# Substitutions in a minibinder against D,D-heptose 1,7-bisphosphate phosphatase

The site on this alphaproteobacterial D,D-heptose 1,7-bisphosphate phosphatase posed a mixed chemical problem. A helix presented carboxylates beside aromatic and aliphatic side chains, and a strand ran alongside it, so a binder had to cover nonpolar surface without stranding polar groups. None of these 64-residue binders was made or assayed, and all structures and binding effects were computed.

Target sequence: MSKVSKSPSVFLDRDGVLNKDIGYVHKPSQINWIPGAKEAVALLKNQGYLVFVVTNQSGIARGLYTEDEVEYLHAWMNTELLKSGGSSIDDFRYSPYHPAFENETYANFKNWRKPAPGMILDIIEKWPVDNLKSFLIGDRQSDIKAAEAANITGFLFNGGDLLTFVEAILASR

Starting binder: RRIRFSGRFYRAEFEEGPPRGGAPRDAKVRLRSKSPRILRFLADFFRDFVKKNRYLAPFDLKLP

Each design was built from, and compared with, the best one so far, called the parent sequence.

## R4M/F45M

With R4M/F45M introduced, predicted affinity fell sharply, and no reliable pose emerged. The binder's Arg4 had made a backbone hydrogen bond to target Ser88, while its helical Phe45 lay against target Thr79, Leu82 and Lys83. Flexible methionine may have covered that patch less well than a ring.

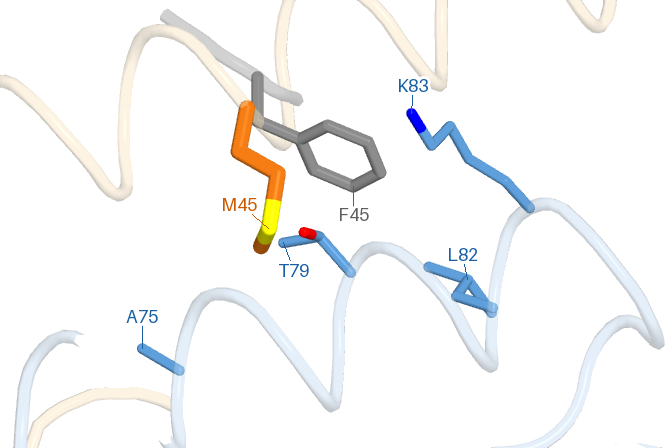
F45M overlaid on the parent pose near target Thr79, Leu82 and Lys83, with the old side chain gray, the new one orange and target residues blue. Only one of the repeated predictions is pictured each time, with dashes for its possible hydrogen bonds; the discussion ignores those that don't recur across predictions.

## R8Q/F9L/Y10L/F45L

With R8Q/F9L/Y10L/F45L, the model suggested far less avid binding and placed the binder only uncertainly. Binder Arg8 had formed a backbone hydrogen bond to target Asp91, and the three replaced rings had touched target Glu71, Ala75 and the Leu82 patch. The smaller leucines plausibly left gaps.

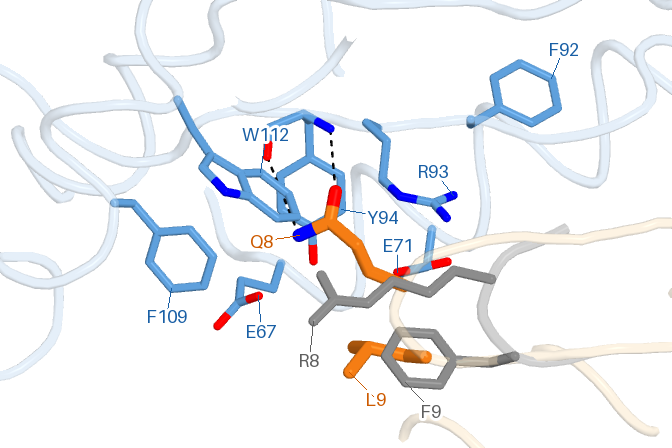
R8Q and F9L near target Glu67, Glu71 and Tyr94.

## L42F/F45Y

The reading for L42F/F45Y was a large predicted loss in affinity, without a dependable pose. Binder Leu42 had only grazed target Ala75 and Thr79. A ring there may have crowded the helix, or the hydroxyl of binder Tyr45 may have suited the Leu82 patch poorly.

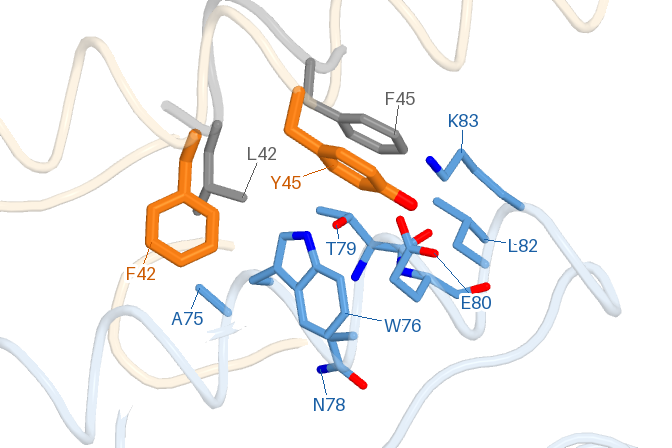
L42F and F45Y overlaid on the parent pose near target Ala75, Thr79 and Leu82.

## F9Y/S35G

With F9Y/S35G introduced, computed affinity dropped steeply, and the pose became uncertain. In the binder's loops, Phe9 had rested on target Glu71 and Ser35 had hydrogen-bonded to target Asp68. Glycine lacks serine's hydroxyl and adds flexibility, either of which could have mattered.

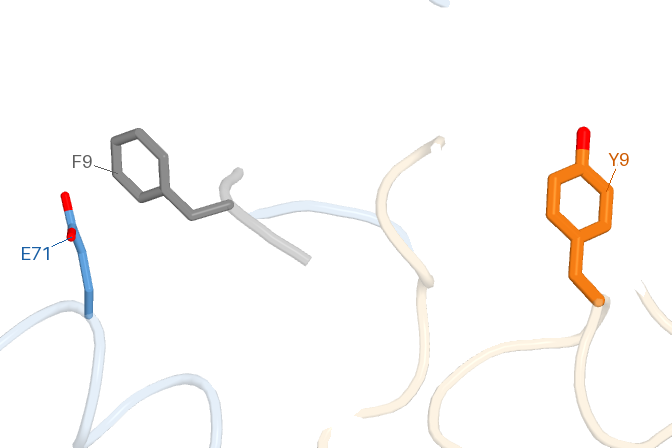
F9Y overlaid on the parent pose beside target Glu71.

## R37V/I38K

With R37V/I38K, the binder was expected to bind far less avidly, and no credible complex formed. Its helical Arg37 had formed a salt bridge with target Asp68 and touched Tyr72, while its Ile38 lay against target Glu71 and Tyr72. Valine could not pair with a carboxylate, and lysine put charge into a packing position.

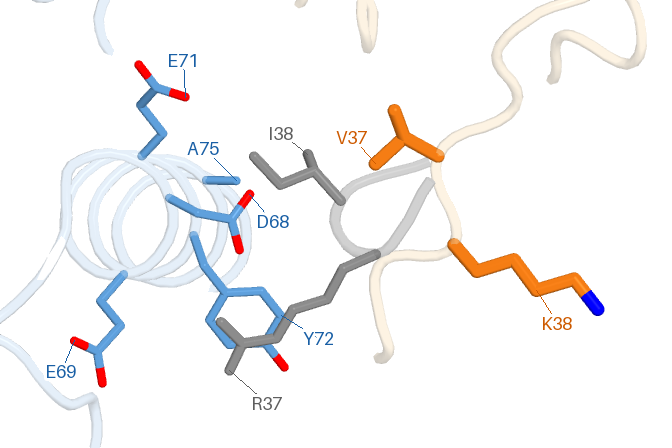
R37V and I38K overlaid on the parent pose near target Asp68, Glu71 and Tyr72.

## F9N/Y10F

The reading for F9N/Y10F was a large predicted gain in affinity. Binder Asn9 kept the contact with target Glu71 and added a backbone hydrogen bond to it. Binder Tyr10, on the second strand, had touched only target Ala75, whereas Phe10 also reached Glu71, His74 and Phe92. Losing the hydroxyl may have let the ring settle between the target's helix and strand.

Binder Ser6 gained backbone pairing with target Asp90 and Phe92 and a hydrogen bond to Asp91, while bonds to target Asn78 and Ser88 were lost. This design became the parent sequence.

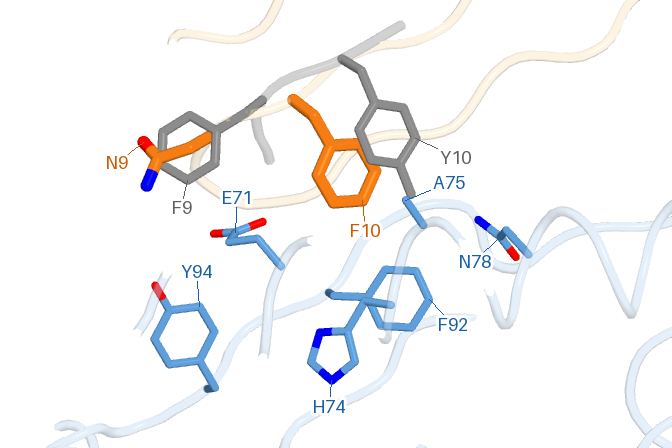
F9N and Y10F near target Glu71, His74, Ala75 and Phe92.

## A23L/K28R/K52E/P64Q

With A23L/K28R/K52E/P64Q introduced, predicted affinity rose. None of these binder positions touched the target consistently before or after, so contacts did not explain the gain. All four substitutions were carried forward.

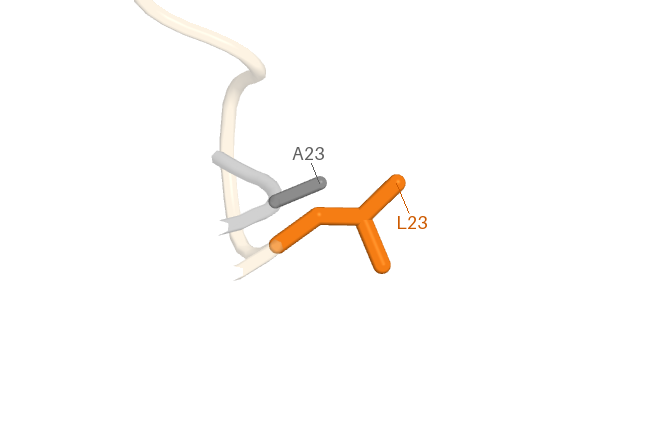
A23L, with no target residue close enough to be drawn.

## F5T/R8K/F10L/R37M

With F5T/R8K/F10L/R37M, modelled binding was much less avid, and no pose could be trusted. By now binder Arg8 had a salt bridge with target Glu67, a backbone hydrogen bond to Glu71, and packing against Arg93, Tyr94, Phe109 and Trp112. Lysine lacks the flat guanidinium that suits such aromatic surroundings. The binder also gave up Phe5, which had rested on target Asn78 and Asp90, along with its Phe10 ring and the Arg37 that touched target Tyr72.

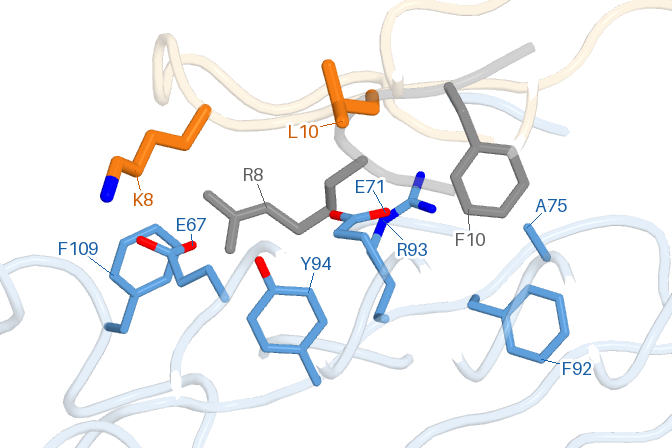
R8K and F10L overlaid on the parent pose near target Glu67, Phe92 and Tyr94.

## I3P/F10L

The reading for I3P/F10L was a large predicted loss in affinity. The pose shifted: binder position 3 left target Leu82, Leu10 found no lasting contact, and Ser6 lost its backbone pairing with target Asp90. Proline may have distorted the first strand, or leucine may have failed to anchor the second.

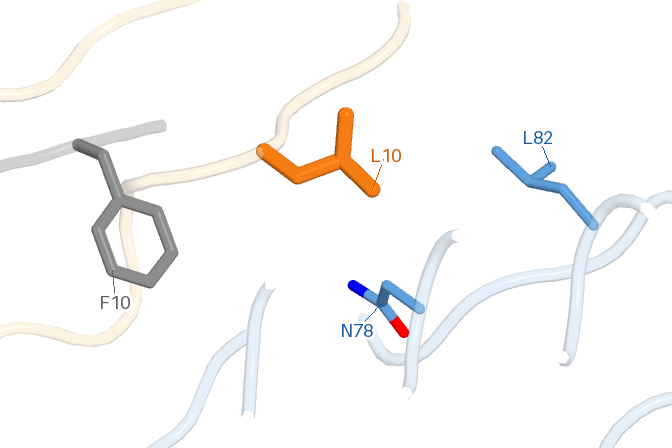
F10L near target Asn78 and Leu82, with the parent binder overlaid on the new pose.

## F5Y/F45Y

With F5Y/F45Y introduced, computed affinity fell markedly. Both binder tyrosines kept the contacts of the phenylalanines, and only the packing of binder Arg8 on target Arg93 was lost. This hardly explained the drop, although burying unpaired hydroxyls can be costly.

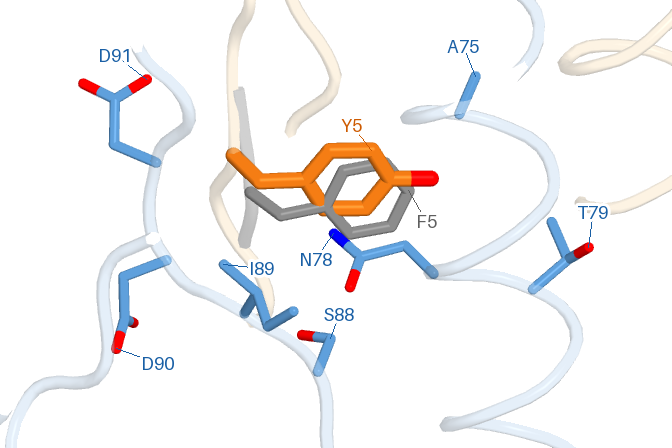
F5Y near target Asn78, Ser88 and Asp90.

## F5Y/R8K

With F5Y/R8K, the binder was predicted to bind much less avidly. Its Tyr5 added contact with target Ser88. Its Lys8 kept target Glu67 and Tyr94 but lost Glu71, Arg93, Phe109 and Trp112, and its residues 9 and 10 also lost contacts with Glu71. Positive charge alone seemed insufficient at position 8, though F5Y could have shared the cost.

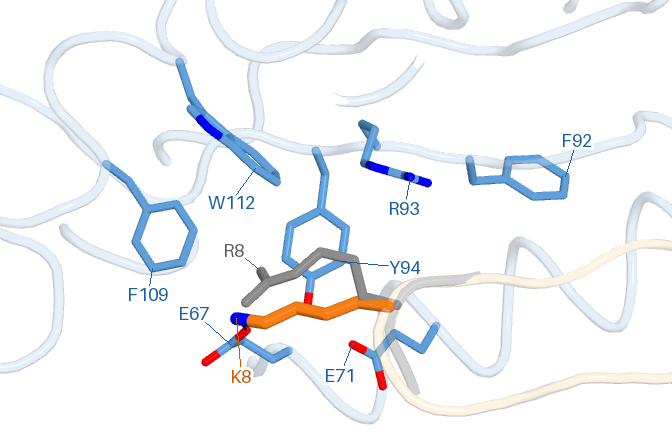
R8K near target Glu67, Tyr94, Phe109 and Trp112.

## S6N/S35Q

The reading for S6N/S35Q was a steep predicted decline in affinity. Binder Asn6 still hydrogen-bonded to the backbone of target Asp90, but the strand pairing with Asp90 and Phe92 disappeared, and binder Phe10 left target His74 and Phe92. Binder Gln35 bonded to the backbone of target Asp68. Asparagine's weak preference for strands may have loosened the pairing.

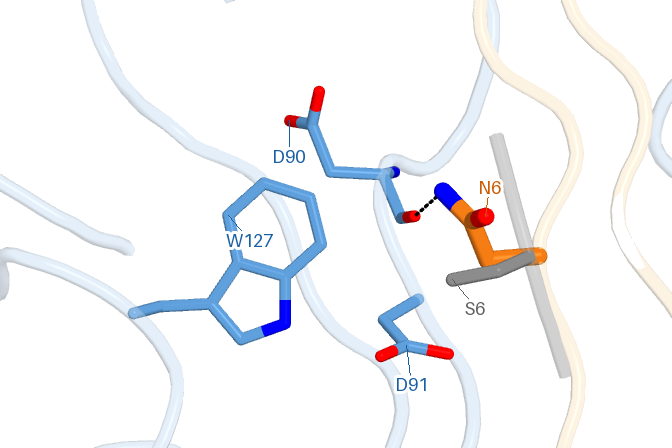
S6N near target Asp90, Asp91 and Trp127.

## F10Y/F45Y

With F10Y/F45Y introduced, predicted affinity fell sharply. Binder Tyr10 hydrogen-bonded to the backbone of target Ala75 but no longer reached His74 or Phe92, while binder Tyr45 kept the existing contacts. The new bond apparently did not compensate for shallower packing, although F45Y may have contributed.

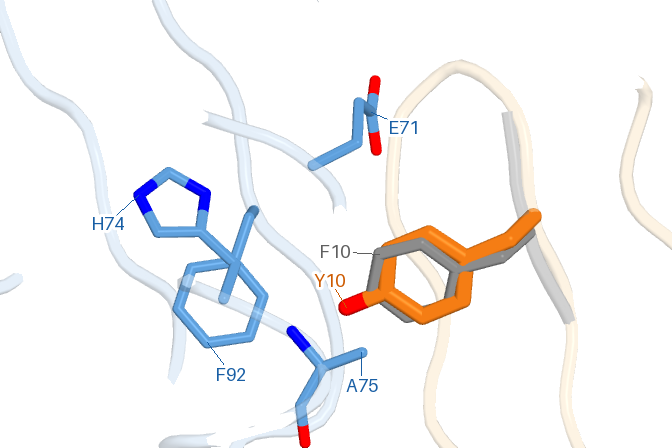
F10Y near target His74, Ala75 and Phe92.

## F5L/F10M

With F5L/F10M, far less avid binding was expected. Binder Leu5 kept target Asn78 but exchanged Asp90 for Leu82, and binder Met10 touched only target Ala75. Binder Ser6 lost its bonds to target Asp90 and Asp91, suggesting that the flanking rings had helped position the strand.

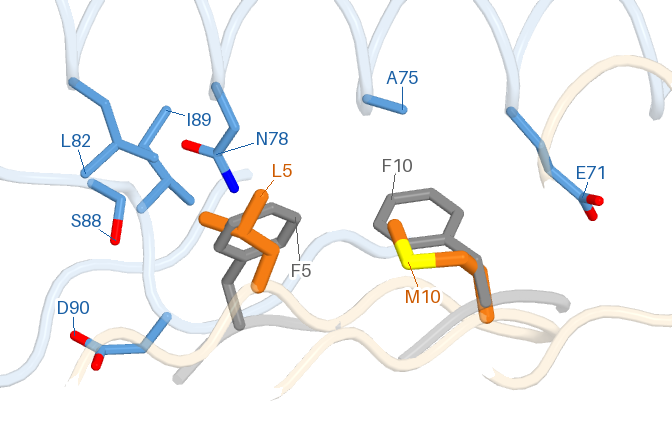
F5L and F10M near target Ala75, Asn78, Leu82 and Asp90.

## F45W/P58E

The reading for F45W/P58E was a gain in predicted affinity. Binder Trp45 met the same target residues as phenylalanine, Thr79, Leu82 and Lys83, perhaps covering them more fully. Binder position 58 had no persistent target contact, but removing proline from its strand could have helped the fold. Both substitutions entered the parent sequence.

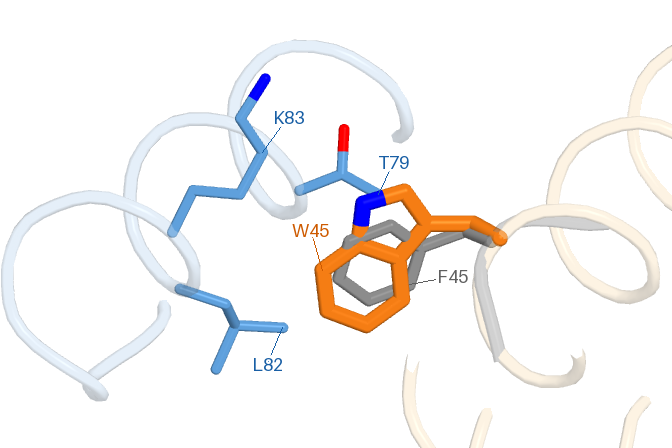
F45W against target Thr79, Leu82 and Lys83.

## S6F/F10M

With S6F/F10M introduced, predicted affinity held about steady. Binder Phe6 kept backbone pairing with target Asp90 and traded serine's other hydrogen bonds for packing on Asp91 and Trp127. Binder Met10 this time reached target His74, Ala75 and Phe92, so its fit seemed to depend on its neighbors. The parent sequence was retained.

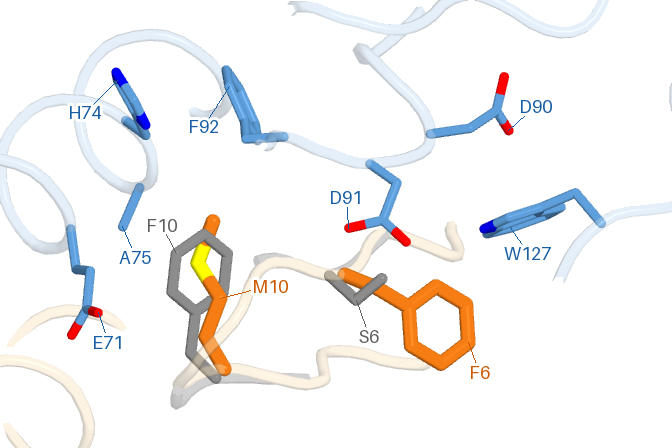
S6F and F10M near target His74, Asp91, Phe92 and Trp127.

## R8I/N9Y/F10A/F41L

With R8I/N9Y/F10A/F41L, the model indicated far less avid binding. Binder Ile8 merely brushed target Asp91 and Arg93, and binder Ala10 lost steady contact, although Tyr9 reached target His74 and Phe92 in its place. Binder Leu41 kept target Tyr72, Ala75 and Trp76 but lost Thr79. The relocated ring probably could not offset these losses.

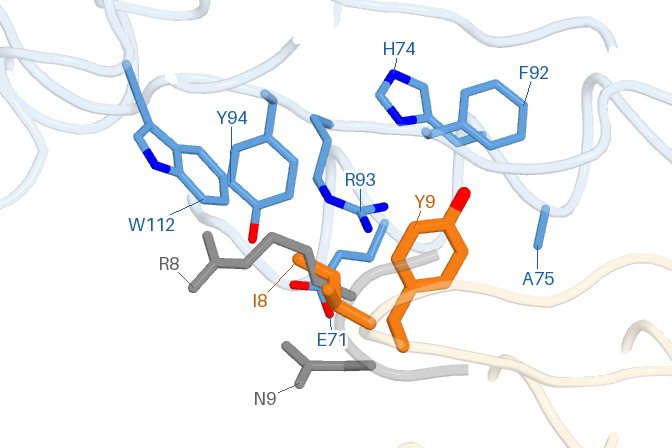
R8I and N9Y near target Glu71, His74, Phe92 and Arg93.

## What the predictions favored

The best design combined F9N/Y10F, A23L/K28R/K52E/P64Q and F45W/P58E. It had a confidently modelled interface and far higher predicted affinity than the starting binder.

Final binder: RRIRFSGRNFRAEFEEGPPRGGLPRDARVRLRSKSPRILRFLADWFRDFVKENRYLAEFDLKLQ

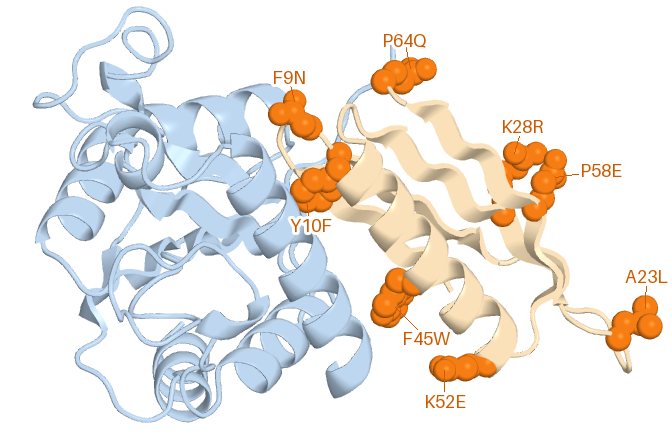
The final complex, with the target pale blue, the binder pale orange and side chains that differ from the start as orange spheres.

No substitution was tested alone, so individual preferences remained inferences. Near the target's strand, the predictions favored binder Phe5 on target Asn78 and Asp90, a residue at position 6 that preserved backbone pairing, and Arg8 spanning target Glu67 and the aromatic cluster at Tyr94. They favored Asn9 beside target Glu71 and a nonpolar side chain at position 10 that reached target His74 and Phe92, most consistently phenylalanine.

Along the target's helix, the favored binder kept Ser35 bonded to target Asp68, placed Arg37, Ile38 and Phe41 against target Tyr72, and covered the Leu82 patch with Trp45. The predictions argued against designs with tyrosine at binder positions 5, 10 or 45, leucine or alanine at 10, replacements for Arg8, or proline or asparagine at positions 3 and 6, respectively, of the pairing strand.